Designing a minibinder for a phage gp6-like head-tail connector protein

A single tryptophan stands out at the binding site of our target, a phage gp6-like head-tail connector protein. Its broad ring offers both a surface to lean on and a hydrogen bond donor, in a site that mixes hydrophobic helix faces with charged residues and loops.

Target sequence: MELNSLKKYLRIDHDLDDNLLLMLQEVAEKFILSSIEVKKTSDERFDYAVTLLVSSWYENRVATTTQALQEIPFGVTALIHQLRGLEHGSNTNE

Starting minibinder, 93 residues: SNEDMQKLNQLANVLTAAVEIMQHSDSEELKKSAQQLVDGLKDLLDKIGAGGLTDEQIKEYARQVIRVMDKMSPAARERLKAERAILEEMIAQ

Every structure and every verdict on binding here is computed rather than measured. At the outset, binder helix 1 lies across that tryptophan, W57, and the target's L20, M23 and F31, while helix 2 meets the target helix running from M23 to F31. All mutations are in the binder, and each mutant is compared with the parent sequence, meaning the best design so far.

1. Does Q6R/Q23K reduce binding to the target? Result: No, it increases predicted binding, and this mutant becomes the parent sequence. Both positions lie in helix 1. Q23 only grazes target L16, whereas K23 forms a salt bridge with target D17. Position 6 trades a faint contact with target Q70 for one with L69. The new charge pair is the likelier cause, though neither mutation is tested alone.

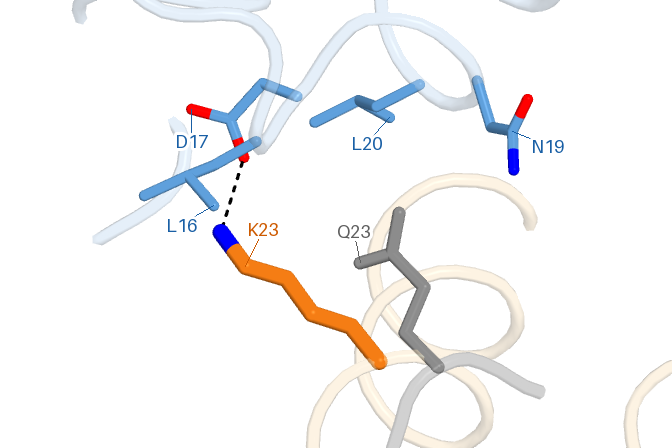
Q23K near target L16, D17, N19 and L20, with the old side chain gray, the new one orange and target residues blue. The close-ups each come from a single predicted structure, whose polar contacts are dashed; some don't hold up in repeat predictions, and the text doesn't count them.

2. Does A82F improve complementarity at the interface? Result: No, predicted binding is essentially unchanged, and A82 stays. This helix 4 alanine has no lasting contact with the target, and even the much larger phenylalanine only brushes target T64, probably burying too little surface to matter.

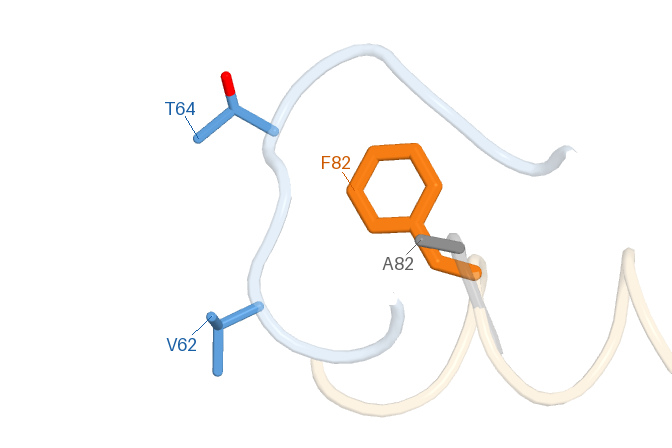
A82F with target V62 and T64.

3. Does E20A/K23R weaken binding? Result: Yes, in the model it does, so the pair is dropped. In helix 1, A20 removes a negative charge close to target D17, and R23 keeps the salt bridge to that aspartate. Both look electrostatically reasonable, and the contacts do not explain the loss.

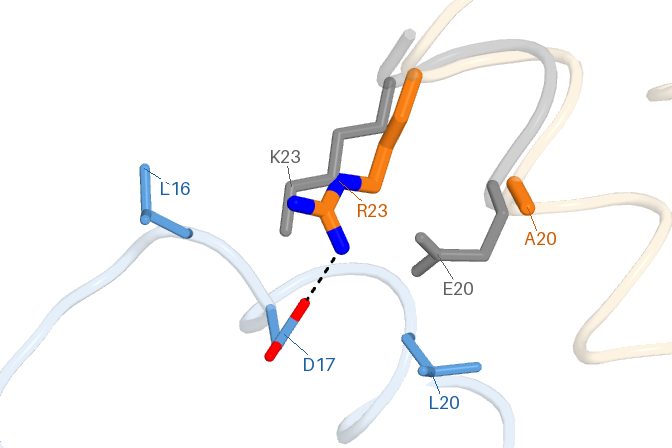
E20A and K23R with target L16, D17 and L20.

4. Good or bad for binding: L8Y/K23L? Result: Very bad, by prediction, and the mutant is discarded. It cannot be placed reliably on the target, so we have only the old contacts to go on. In helix 1, L8 nestles against target V27, F31 and W57, where a bulkier, more polar tyrosine may not fit. Leucine at 23 also lacks the charge to pair with target D17.

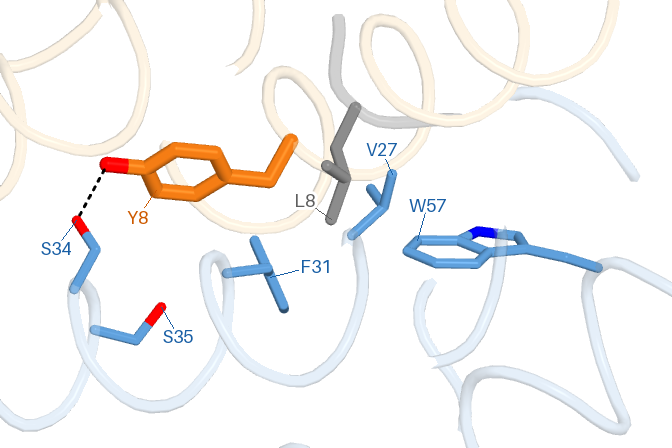
L8Y with target V27, F31, S34, S35 and W57.

5. Does T16D/K23E reduce binding to the target? Result: Yes, predicted binding falls sharply, and the parent sequence stands. In helix 1, T16 rests on target L20 and R61; D16 gains a salt bridge to R61 but leaves L20. E23 faces target D17 with a like charge, and the binder shifts. Repulsion and lost packing may together outweigh the new bridge.

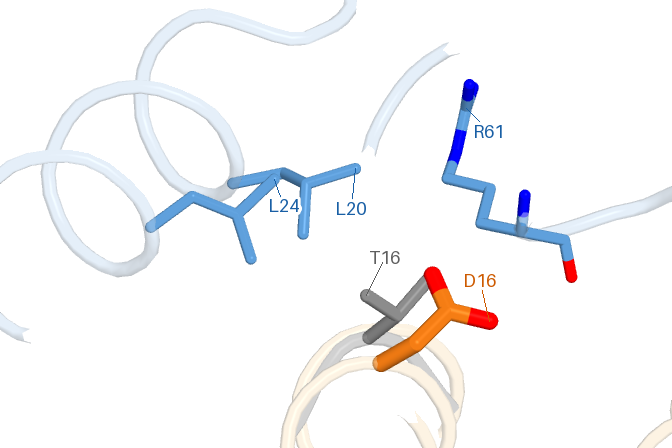
T16D with target L20, L24 and R61.

6. Does A18V improve the fit to the target? Result: No, modelled binding worsens greatly, so A18 stays. Neither residue at this helix 1 position holds a target contact, yet the binder moves. Its L8 and N9 lose their hold on target W57, and its K23 ends up near the positive target R61. The branched valine may disturb the binder's own packing and so alter the face it presents.

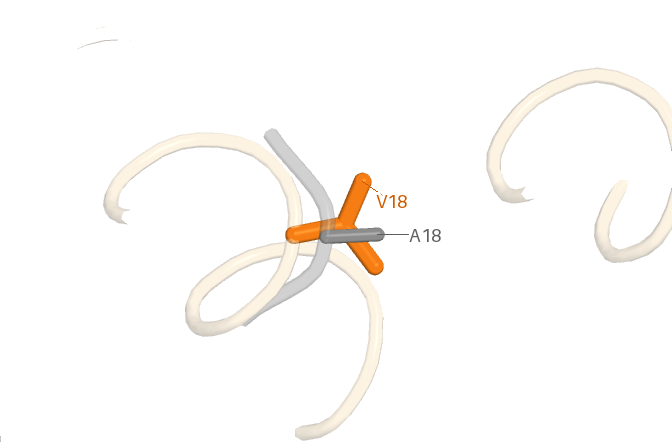
A18V, with the old binder laid onto the new pose and no target residue close enough to draw.

7. Does L45V weaken binding? Result: No, it is predicted to strengthen it, and V45 enters the parent sequence. This helix 2 position keeps its contacts with target V27 and K30 and adds F31, while binder I48 also settles against that ring. A shorter hydrophobic side chain plausibly lets the helix sit more snugly.

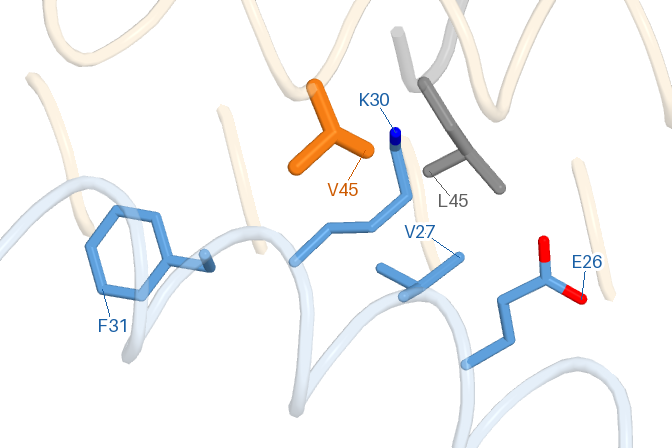
L45V with target E26, V27, K30 and F31.

8. Good or bad for binding: K42Y? Result: Neither, by prediction, and K42 stays. The helix 2 lysine lies against target M23 and forms a salt bridge with E26. Tyrosine instead spreads over target E26, V27 and K30 and hydrogen bonds to the K30 backbone, while binder L15 leaves target M23. Gains and losses appear to cancel.

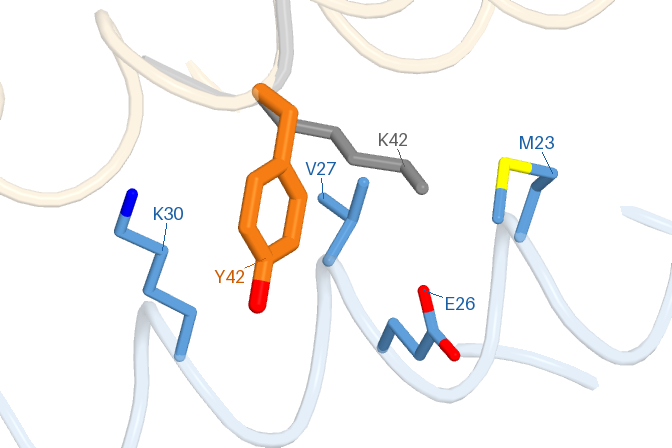
K42Y with target M23, E26, V27 and K30.

9. Does N9L reduce binding to the target? Result: Yes, computed binding drops steeply, and N9 is retained. From helix 1, the asparagine hydrogen bonds to target W57 and the Q70 backbone. Leucine lies against target W57 and L69 but can make neither bond, and binder V19, K23 and V45 lose contacts too. Hydrophobic contact seems a poor substitute for a polar group that may hold the helix in position.

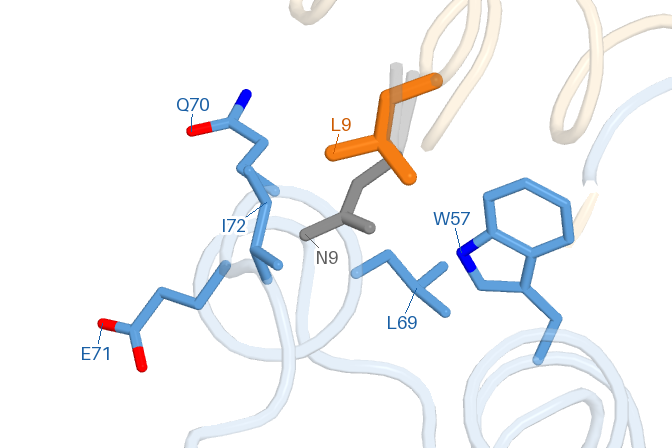
N9L with target W57 and L69 through I72.

10. Does I86S/E89L improve complementarity at the interface? Result: No, predicted binding stays level, and neither mutation is kept. In helix 4, S86 hydrogen bonds to the backbone of target A63, where I86 has no stable contact. Position 89 moves from target Q67 to T64, T65 and T66. New contacts with this loop do not necessarily help, perhaps because it is flexible.

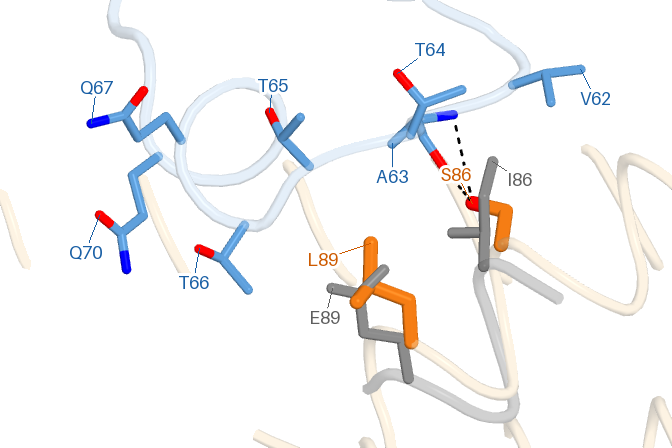
I86S and E89L with target V62 through Q67, and Q70.

11. Does V38A/Q93I weaken binding? Result: No, modelled binding looks unaffected, and the parent sequence stands. Shortening residue 38 in helix 2 loosens its contact with target M23, but binder M22 now meets that methionine and may compensate. At the binder's tail, neither Q93 nor I93 consistently engages the target.

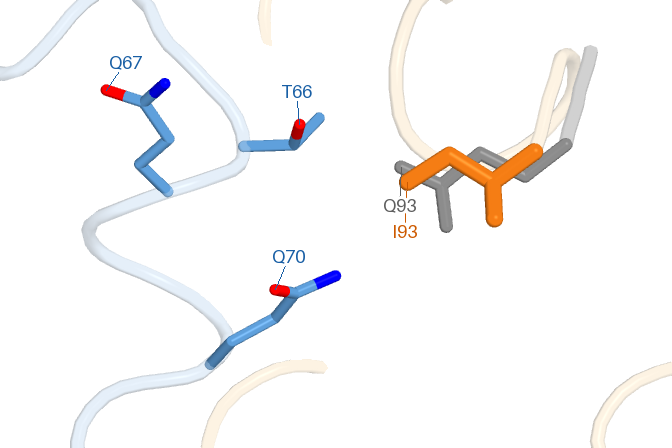
Q93I with target T66, Q67 and Q70.

12. Good or bad for binding: N13T/K23F? Result: Bad, with a large predicted loss, so both are dropped. In helix 1, T13 gains a contact with target L69. F23, however, only skims target L16, giving up lysine's hydrogen bond to that backbone and its salt bridge with D17. Losing those polar links is the likelier cause, although the mutations are not separated.

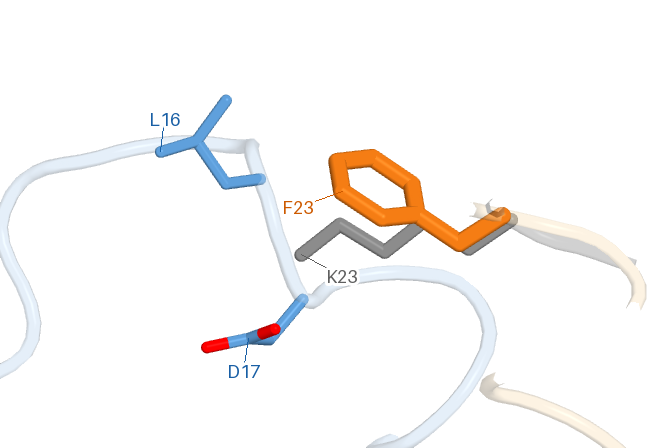
K23F with target L16 and D17.

13. Does M5I reduce binding to the target? Result: No, predicted binding holds, but without a gain M5 stays. Near the start of helix 1, methionine spans target F31 and I72. Isoleucine keeps I72 and exchanges F31 for target Q70 and E71, suggesting that this spot accepts more than one hydrophobic shape.

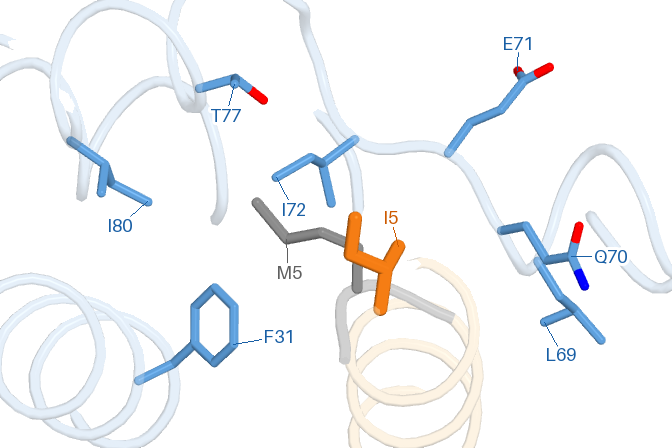
M5I with target residues including F31, Q70, E71 and I72.

14. Does D46E improve the fit to the target? Result: No, computed binding is about the same, and D46 stays. The helix 2 aspartate forms a salt bridge with target K30, while the longer glutamate only brushes K30 and S34. Either that bridge contributes little, or a new contact between binder K42 and target K30 makes up for it.

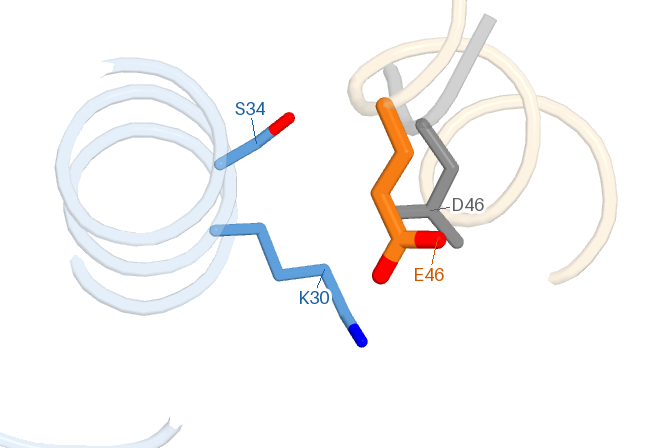
D46E with target K30 and S34.

15. Does N9G/V19I weaken binding? Result: Yes, it is predicted to, and the pair is set aside. Glycine removes the hydrogen bonds to target W57 and the Q70 backbone and may loosen helix 1. Further along, I19 keeps target L20 and M23 but loses target N19. The decline fits what N9L suggests about those bonds, though V19I may play a part.

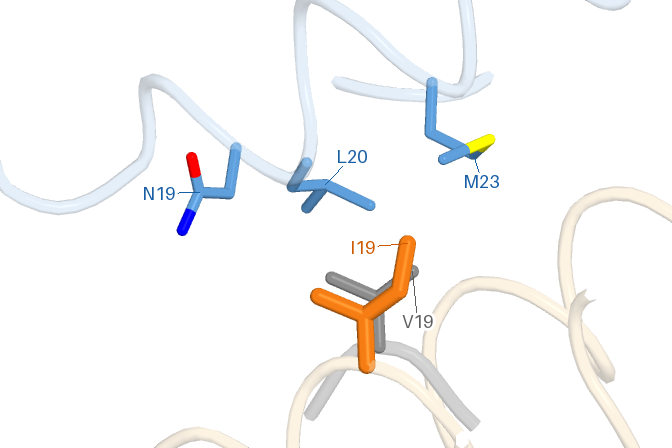
V19I with target N19, L20 and M23.

16. Good or bad for binding: Q10K/G49A? Result: Good, by prediction, and this mutant becomes the parent sequence. In the loop after helix 2, G49 hardly reaches target S34, whereas alanine's methyl group sits against S34 and S35. In helix 1, K10 gains a glancing contact with target L69, and N9 switches its backbone partner from target Q70 to E71. Filling a small gap at 49 is a plausible reason, but the gain belongs to the pair.

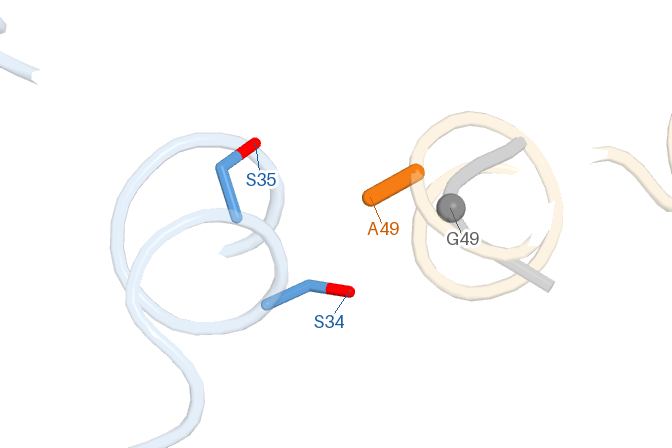
G49A with target S34 and S35.

17. Does A12G reduce binding to the target? Result: Yes, predicted binding is far weaker, so A12 stays. Its methyl group in helix 1 presses on target W57, while glycine makes only slight contact with W57 and L24. Binder N9 also loses its grip on target L69. A gap beside the tryptophan and a more flexible helix could both contribute.

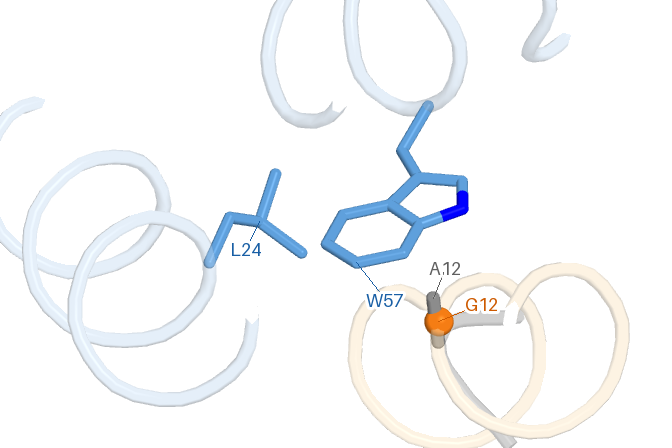
A12G with target L24 and W57.

18. Does A12V/V45A improve complementarity at the interface? Result: No, modelled binding worsens, and neither is kept. V12 in helix 1 still meets target W57, but A45 in helix 2 no longer reaches target F31, and binder L8 loses target L53. Crowding at 12, too little bulk at 45, or both could be responsible.

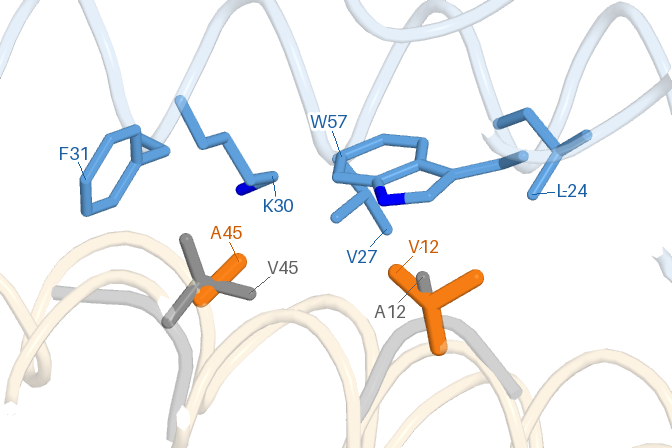
A12V and V45A with target L24, V27, K30, F31 and W57.

19. Does A17K/D46A weaken binding? Result: Yes, the predicted loss is large, and the parent sequence stands. In helix 1, A17 has no regular partner, while K17 hydrogen bonds to the backbone of target A63. In helix 2, A46 gives up the salt bridge with target K30. The binder shifts, taking its N2 and M5 off target I72. Since D46E loses the same bridge harmlessly, K17 is a suspect, but removing the charge at 46 may also matter.

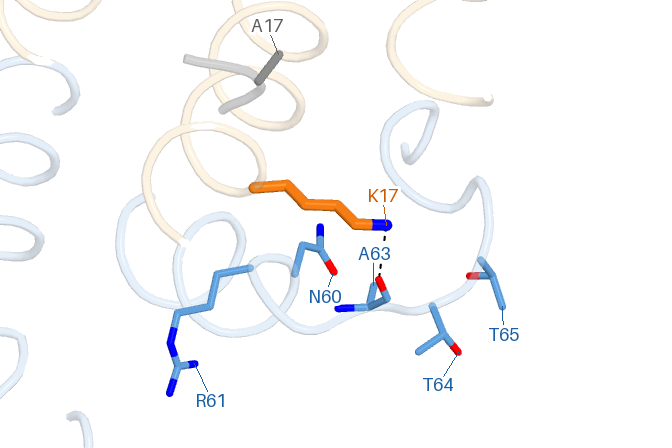
A17K with target N60, R61, A63, T64 and T65, the old binder laid onto the new pose.

The best design overall is mutant 16, which carries Q6R/Q10K/Q23K/L45V/G49A. Its interface is modelled with confidence, and its predicted binding is far better than that of the starting design.

Final sequence: SNEDMRKLNKLANVLTAAVEIMKHSDSEELKKSAQQLVDGLKDLVDKIAAGGLTDEQIKEYARQVIRVMDKMSPAARERLKAERAILEEMIAQ

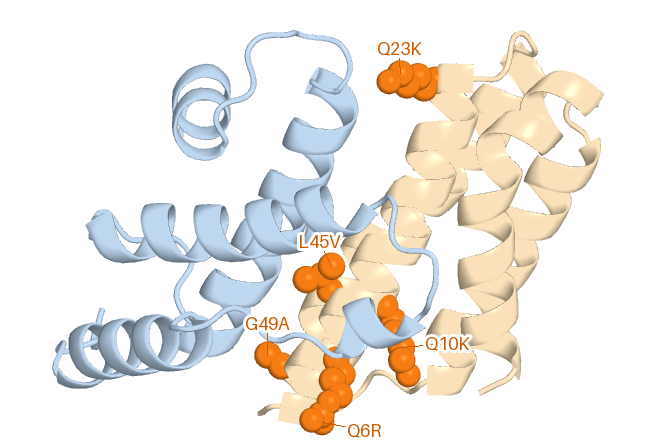
The final complex, with the target pale blue, the binder pale orange and side chains that differ from the start as orange spheres.

So what does this target want from a binder? The predictions favor a helix fitted closely around target W57, with an asparagine at binder position 9 to hydrogen bond to the ring and nearby loop backbone, and an alanine at 12 to rest against it. Leucine at 8 fills the space by target F31, L53 and W57, and lysine at 23 pairs with target D17, though the evidence for these two comes only from paired mutations.

Along helix 2 and the following loop, the predictions favor compact hydrophobic side chains: valine at 45 against target V27, K30 and F31, and probably alanine at 49 against target S34 and S35. Binder positions 5, 38, 42, 82, 86, 89 and 93 tolerate the replacements tried, without a clear gain.

The predictions argue against removing the polar group at binder position 9, placing glycine at 12, or enlarging 18 to valine, even though that residue lies off the interface. Less certainly, they disfavor an acidic or hydrophobic residue at 23, tyrosine at 8, aspartate at 16 and lysine at 17.